# Mutating a nanobody against NADH dehydrogenase [ubiquinone] 1 alpha subcomplex subunit 2

Target sequence, from Ecdysozoa: MATVKFGKHLKELRILLCQTSKSSQGVRDFIEQQYVPLKKNNPRFPVLIRECSSIEPKLYARYEYGVERCMPLSNLKSEEILGRVQELASQK

Starting nanobody, numbered sequentially along the chain: ELQLVESGGGLVQAGGSLTVSCAASGRTFSIYMTAWSRQAPGKERELVAGILGLRLKFYADTVKGRFTISRDNAKNTLYLQMNSLKPEDTAMYYCAAEVEIGGGGFRDKEYWGQGTQVTVSG

In silico complex, binder last:
Amino acid sequence: MATVKFGKHLKELRILLCQTSKSSQGVRDFIEQQYVPLKKNNPRFPVLIRECSSIEPKLYARYEYGVERCMPLSNLKSEEILGRVQELASQK
Amino acid sequence: ELQLVESGGGLVQAGGSLTVSCAASGRTFSIYMTAWSRQAPGKERELVAGILGLRLKFYADTVKGRFTISRDNAKNTLYLQMNSLKPEDTAMYYCAAEVEIGGGGFRDKEYWGQGTQVTVSG
């Protein structure tokens, strides 16, 4: 169960993934397993999902003052992706 | 402006099945999430199931295996098929949608319907 609580410095997450590719399987698993707990703990926090064919999955974080970070998610497992989300939530 | 109208609620015996529907109107769906939430008397609203992006579905653990979410984009309608219903599934069921703001910015707006009551007796 995800325990991540987002503070006010992180404004949104954006997750890009492929509907079918193996490299995005962990992202699909993450969403299926972790999205409900994440939203339950952060009900007003925007998590934007974009599915496109033939893309490598990525995680974008937008912070205050327009600062943005991007992390690749290719071939990561759901637990590793949760770790990336937690890492981004702790940055300033 | 997006409008959401739920329907299909009613009284059903425990173990029974029911399908609720959510019709969307007012603008084309440019959304990254549509979902069903429910609120039982005296409890907080909880997310039940959703469709993210084109086809990625998720479910709360309490309904997994019993409920199936689907969306007919040609009819702008979201469905929740509820099987093996239990008295604890009794709640007002709400349809929700988050829409993409145009241009380069990503700022969701959250839209809710008025709800449809599902009551499971027995």

All structures and binding effects described here are inferred by computation, not measured.

## Mutant 1: leucine 52 to glycine, glycine 53 to proline, leucine 54 to glycine, glutamate 100 to alanine

Predicted affinity decreases relative to the starting nanobody. Originally, CDR2 residue Leu52 rests against target Tyr35 and Ile49, Leu54 meets target Gln19, and Glu100 in CDR3 forms a salt bridge with target Arg50. The mutant strips away these side chains and cannot be placed reliably, so no single mutation can be blamed.

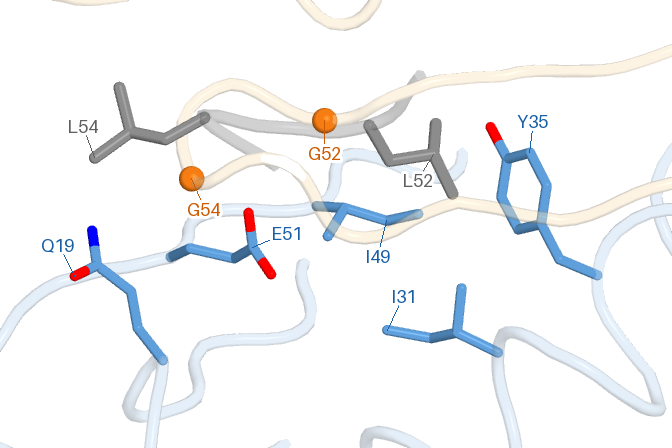
Leucines 52 and 54 to glycine near target Gln19, Tyr35 and Ile49, with old side chains gray, new ones orange and target residues blue. In every panel, a dashed line is a polar contact in that particular model; the description keeps to bonds found in a majority of the models.

## Mutant 2: tyrosine 32 to phenylalanine, leucine 52 to phenylalanine, phenylalanine 58 to methionine

Predicted binding is reduced. In the starting design, Tyr32 lies against target Leu48, and Phe58 against target Tyr35 and Val36. The replacements are all hydrophobic, yet no dependable pose emerges, suggesting that hydrophobicity alone is not enough.

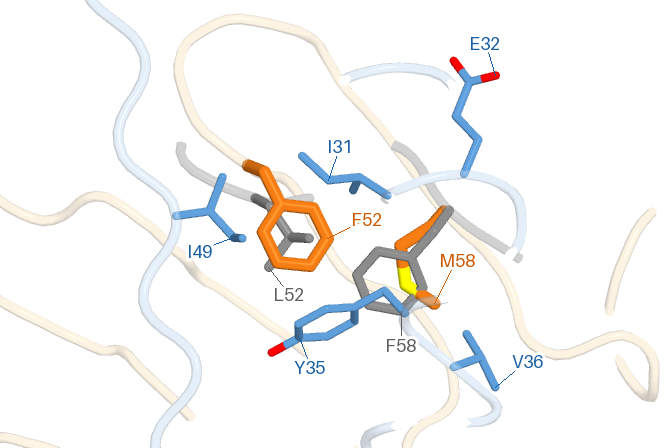
Leucine 52 to phenylalanine and phenylalanine 58 to methionine, near target Tyr35, Val36 and Ile49.

## Mutant 3: glycine 53 to asparagine, leucine 56 to asparagine, aspartate 108 to phenylalanine

Predicted affinity decreases sharply. Binder Leu56 normally sits against Arg28 and Ile31 on a target helix, where polar asparagine may be a poor substitute. The mutant's placement is uncertain, and the other mutations may contribute.

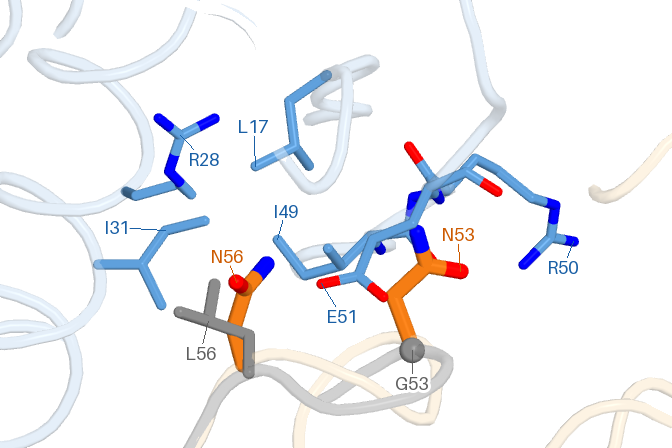
Leucine 56 and glycine 53 to asparagine, overlaid on the earlier pose near target Arg28, Ile31 and Glu51.

## Mutant 4: glycine 53 to tyrosine, lysine 57 to asparagine, phenylalanine 106 to isoleucine

Predicted binding is greatly reduced, with no trustworthy pose. Isoleucine removes the binder ring that lay against target Arg14 and Arg50, while tyrosine may crowd the spot where Gly53 grazed target Glu51.

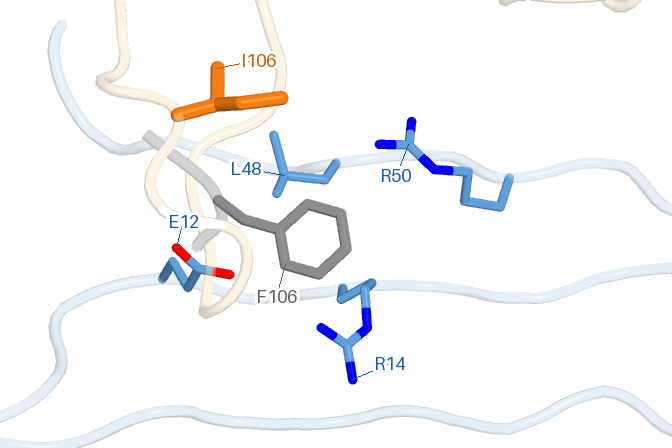
Phenylalanine 106 to isoleucine, overlaid on the earlier pose near target Arg14 and Arg50.

## Mutant 5: methionine 33 to leucine, leucine 54 to glycine, glycine 104 to aspartate

Predicted binding is essentially unchanged. Binder position 33 loosens its contact with target Tyr35, position 54 lets go of target Gln19 and Glu51, and Asp104 finds no steady partner. A new contact between binder Asp108 and target Leu48 may offer some compensation.

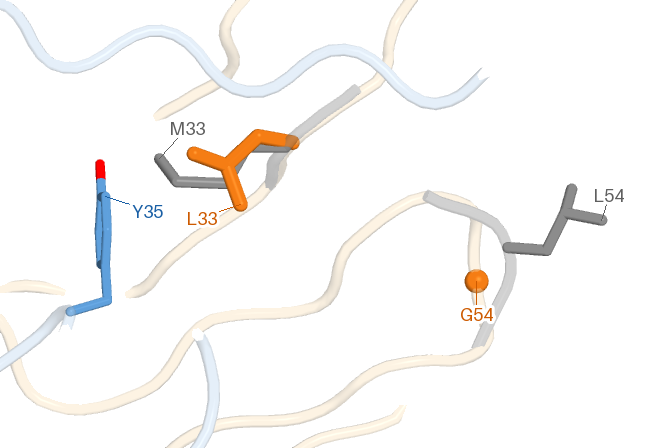
Leucine 54 to glycine and methionine 33 to leucine, with target Tyr35 and the old binder overlaid on the new pose.

## Mutant 6: phenylalanine 106 to tryptophan

This mutation leaves predicted binding about the same, and the starting design is retained. The larger ring keeps target Arg14 but exchanges target Arg50 for Glu12, apparently an even trade.

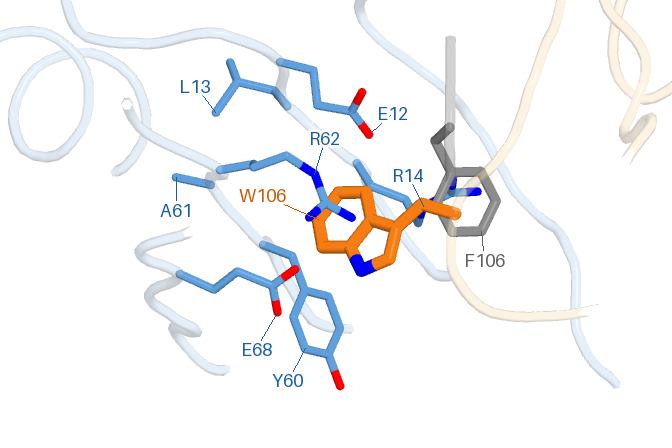
Phenylalanine 106 to tryptophan, near target Glu12 and Arg14.

## Mutant 7: leucine 54 to glycine

Predicted affinity increases, making this the best design so far. Position 54 gives up its contact with target Gln19 and its backbone hydrogen bond to target Glu51, while binder Phe58 gains target Ile31. Flexible glycine may let CDR2 settle better against the helix. In mutants 1 and 5, the accompanying mutations presumably masked this benefit.

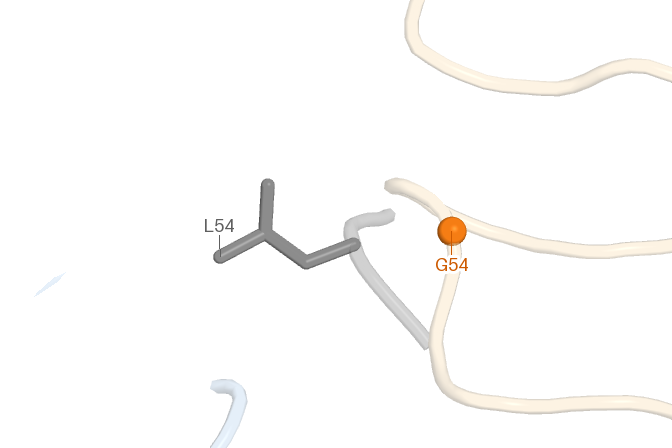
Leucine 54 to glycine, with the old binder overlaid on the new pose.

## Mutant 8: glycine 53 to asparagine, lysine 57 to tyrosine, phenylalanine 58 to valine

Compared with the Gly54 design, predicted binding is reduced. Valine keeps target Ile31, Tyr35 and Val36 but misses Glu32, which the ring reached. Although Asn53 gains target Glu51, the binder shifts and its Asp108 loses a salt bridge to target Arg50, plausibly the larger effect.

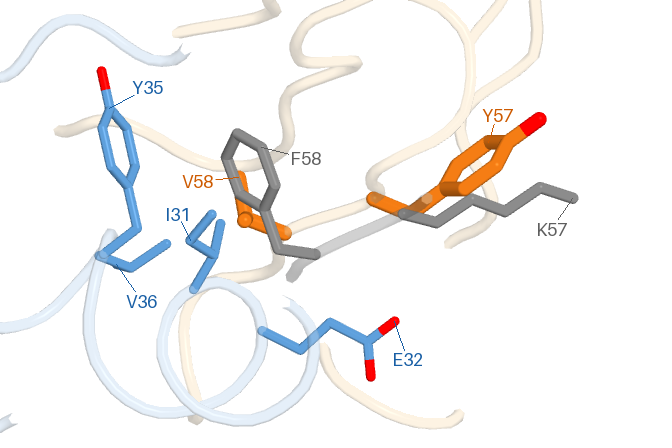
Phenylalanine 58 to valine and lysine 57 to tyrosine, near target Ile31, Glu32 and Tyr35.

## Mutant 9: arginine 55 to leucine, leucine 56 to phenylalanine, tyrosine 59 to proline, phenylalanine 106 to isoleucine

Predicted affinity decreases. Leu55 and Phe56 add contacts, including target Gln19 and Leu17 respectively, but the pose moves. Ile106 loses target Arg50, and framework Leu47 leaves target Tyr35 and Val36. Local gains in CDR2 seem to be outweighed by losses elsewhere.

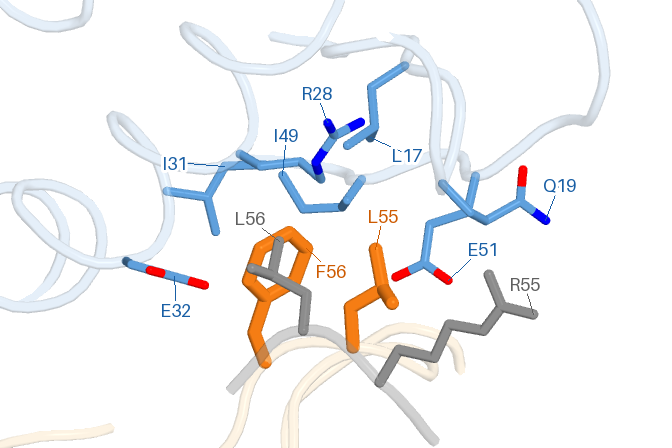
Leucine 56 to phenylalanine and arginine 55 to leucine, near target Leu17, Gln19 and Arg28.

## Mutant 10: leucine 52 to tyrosine

A large decrease in predicted affinity follows. In the best design so far, Leu52 nestles among target Ile31, Ile49 and Glu51, between helix and strand. Tyrosine yields no reliable pose, probably because its rigid ring is too big for this space.

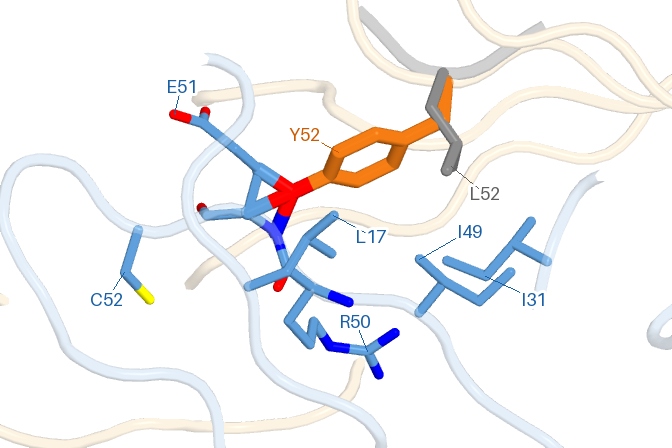
Leucine 52 to tyrosine, near target Ile31, Ile49 and Glu51.

## Mutant 11: leucine 56 to phenylalanine

Predicted binding is reduced. Leucine spans target Arg28, Ile31 and Glu32, whereas phenylalanine keeps only Arg28. As the binder shifts, its Arg55 gains a hydrogen bond to target Gln19, but Leu47 loses target Lys39. The smaller, branched side chain appears to fit this helix better.

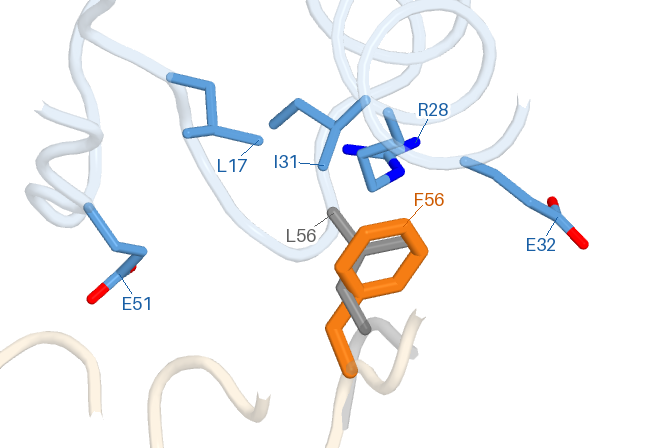
Leucine 56 to phenylalanine, near target Arg28, Ile31 and Glu32.

## Mutant 12: arginine 55 to serine, leucine 56 to phenylalanine, phenylalanine 58 to isoleucine

Together these mutations decrease predicted affinity. Ser55 hydrogen-bonds to target Gln19 and Glu51, but Ile58 misses target Glu32 and Val36. The pose again moves, breaking the salt bridge from binder Asp108 to target Arg50. The new hydrogen bonds apparently cannot repay these losses.

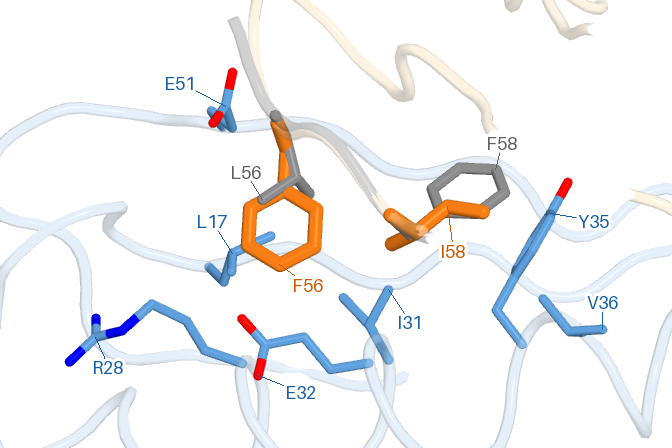
Leucine 56 to phenylalanine and phenylalanine 58 to isoleucine near target Ile31 and Tyr35, with the old binder overlaid on the new pose.

## Mutant 13: arginine 55 to threonine, phenylalanine 58 to arginine, tyrosine 59 to glutamate, glutamate 100 to arginine

Predicted affinity decreases steeply. Without a credible pose, chemistry can only suggest causes: Arg58 brings charge to the target's largely hydrophobic Ile31, Tyr35 and Val36, and Arg100 may repel target Arg50, the former salt-bridge partner.

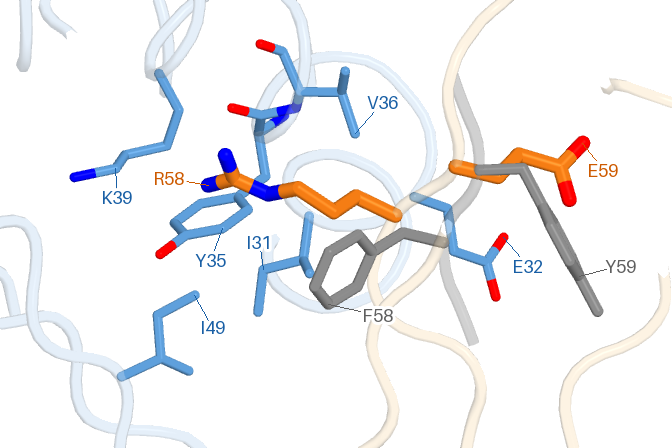
Phenylalanine 58 to arginine and tyrosine 59 to glutamate, overlaid on the earlier pose near target Tyr35 and Val36.

## Mutant 14: leucine 52 to tyrosine, arginine 55 to lysine, leucine 56 to phenylalanine

Predicted binding is strongly reduced, and the binder's position is uncertain. Both leucines contacted target Ile31, and each aromatic replacement was already unfavorable alone. The conservative change to lysine brings no rescue.

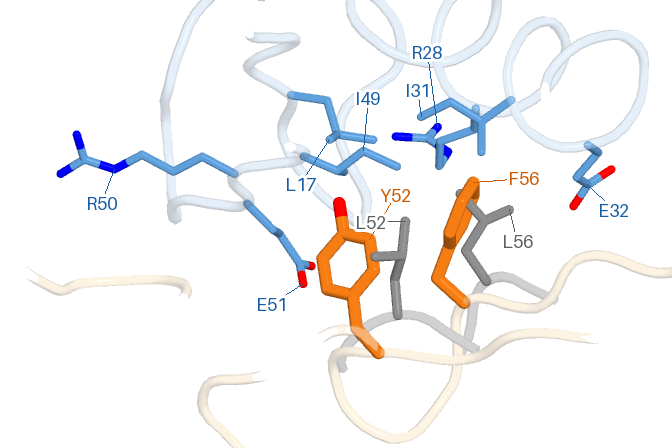
Leucine 56 to phenylalanine and leucine 52 to tyrosine, near target Arg28, Ile31 and Ile49.

## Mutant 15: glycine 102 to serine, glycine 103 to proline, glycine 105 to serine, phenylalanine 106 to tryptophan

Predicted binding is improved, and all four mutations join Gly54 in the best design so far. Where Phe106 met only target Arg50, Trp106 covers target Arg14, Leu48 and Arg50. A broad aromatic ring suits both arginine and leucine neighbors.

The serines and proline make no lasting target contact but may stiffen CDR3. Tryptophan alone was neutral in the starting design, so the credit belongs to the combination.

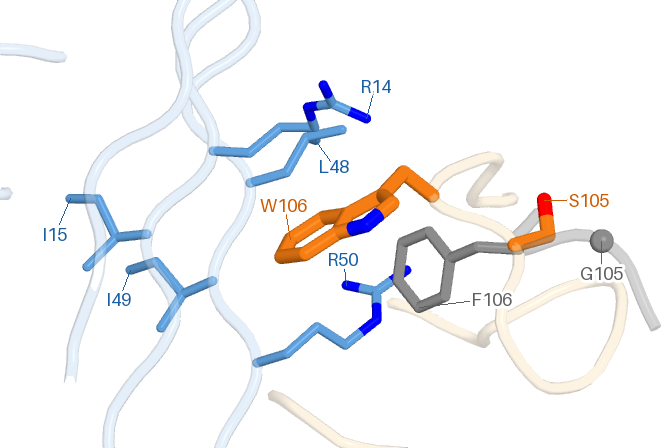
Phenylalanine 106 to tryptophan and glycine 105 to serine near target Arg14, Leu48 and Arg50, with the old binder overlaid on the new pose.

## Mutant 16: glycine 54 to serine, arginine 55 to glycine, glutamate 100 to valine

Predicted affinity increases over mutant 15, and these mutations are carried forward. Unlike glycine, Ser54 touches target Gln19 and hydrogen-bonds to target Glu51, including through the backbone. Gly55 has no steady partner but may preserve the loop's flexibility. Val100 rests against target Arg50, which Glu100 only brushed in mutant 15. The individual contributions cannot be separated.

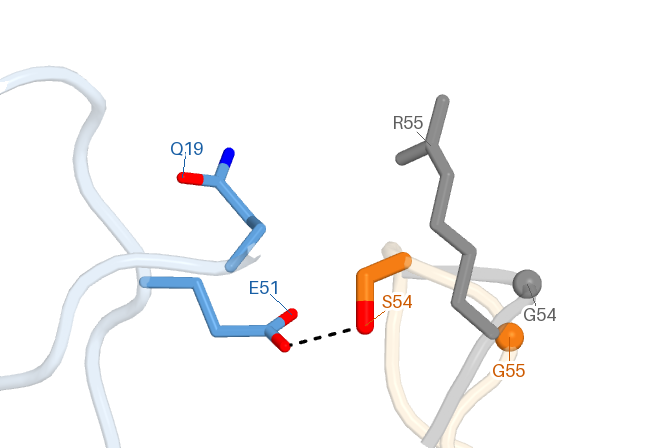
Glycine 54 to serine and arginine 55 to glycine, near target Gln19 and Glu51.

## Mutant 17: valine 99 to aspartate

Relative to mutant 16, predicted binding is reduced. Neither side chain steadily touches the target, so the effect looks indirect. Binder Tyr32 loses target Ile49 and binder Leu52 loses target Ile31, perhaps because the charge disturbs the neighboring loops.

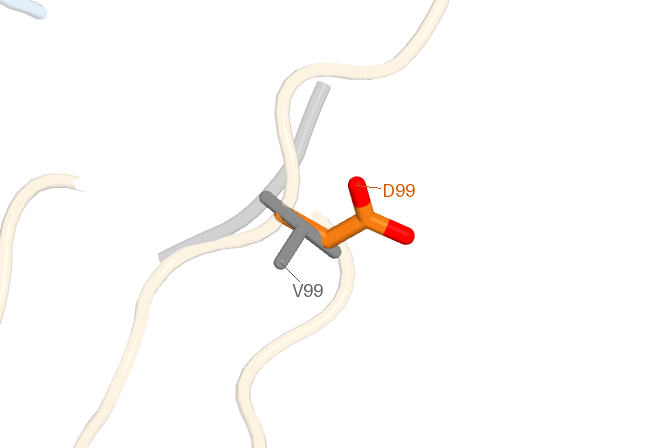
Valine 99 to aspartate in the binder.

## Mutant 18: lysine 57 to threonine, valine 99 to aspartate, arginine 107 to glutamate

Predicted affinity decreases. Thr57 skims target Glu32 as lysine did, while Glu107 gives up a marginal contact with target Arg50. Binder Val100 also loses Arg50, and Tyr32 again loses target Ile49. Asp99, unfavorable alone, is a likely contributor.

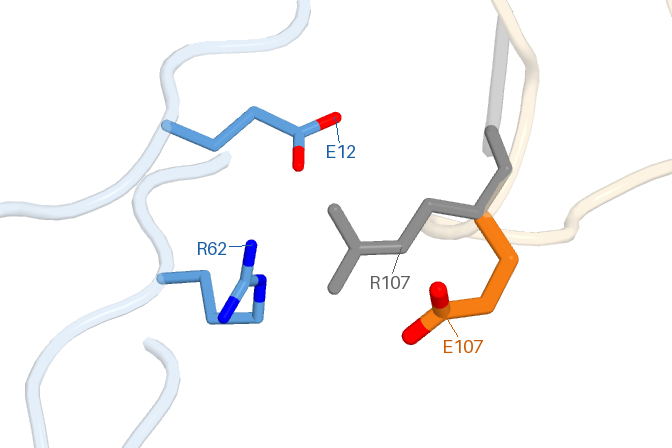
Arginine 107 to glutamate, near target Glu12 and Arg62.

## Mutant 19: leucine 52 to glycine

Predicted binding is greatly reduced, and no convincing pose remains. Removing the side chain probably leaves a cavity among target Ile31, Ile49 and Glu51. Together with the tyrosine result, this suggests a site with a narrow size preference.

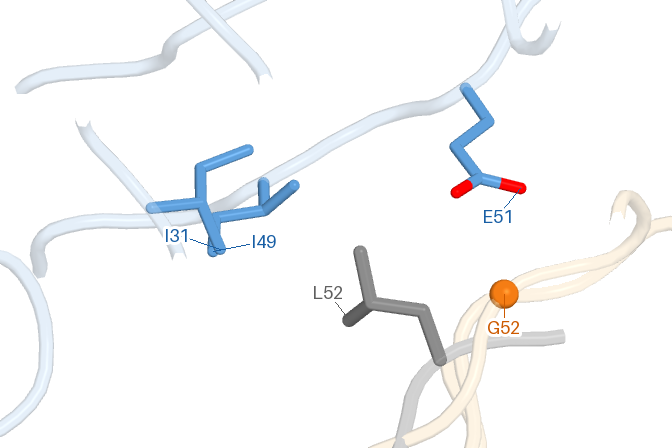
Leucine 52 to glycine, near target Ile31, Ile49 and Glu51.

## The final design and what the target wants

Mutant 16 is the best overall, with a confidently modelled interface and predicted binding far better than at the start. It carries Ser54, Gly55, Val100, Ser102, Pro103, Ser105 and Trp106.

Final sequence: ELQLVESGGGLVQAGGSLTVSCAASGRTFSIYMTAWSRQAPGKERELVAGILGSGLKFYADTVKGRFTISRDNAKNTLYLQMNSLKPEDTAMYYCAAEVVISPGSWRDKEYWGQGTQVTVSG

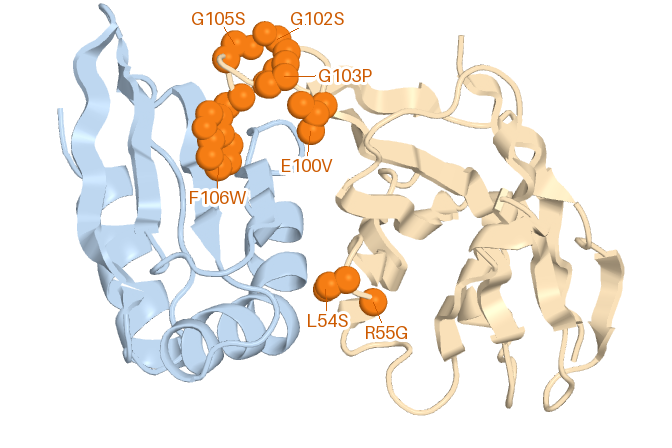
The final complex, with the target pale blue, the binder pale orange and side chains that differ from the start as orange spheres.

Along the target's helical face, from Arg28 to Lys39, the predictions favor closely fitted hydrophobic binder residues: leucine at 52 and 56 and phenylalanine at 58, supported by Met33 and Leu47. Near target Gln19 and Glu51, they favor a small residue at 54, with serine beside Gly55 in the best combination.

At the target's strands, around Arg14 and Leu48 to Arg50, they favor Trp106 in a less glycine-rich CDR3, packing from Tyr32 and Val100, and a salt bridge from Asp108.

The predictions argue against glycine or tyrosine at binder position 52, phenylalanine at 56 and aspartate at 99. Replacing Phe58 also looks unfavorable, though it is only tested in combinations. Extra CDR2 contacts bring no predicted benefit here when the pose shifts and existing contacts are lost.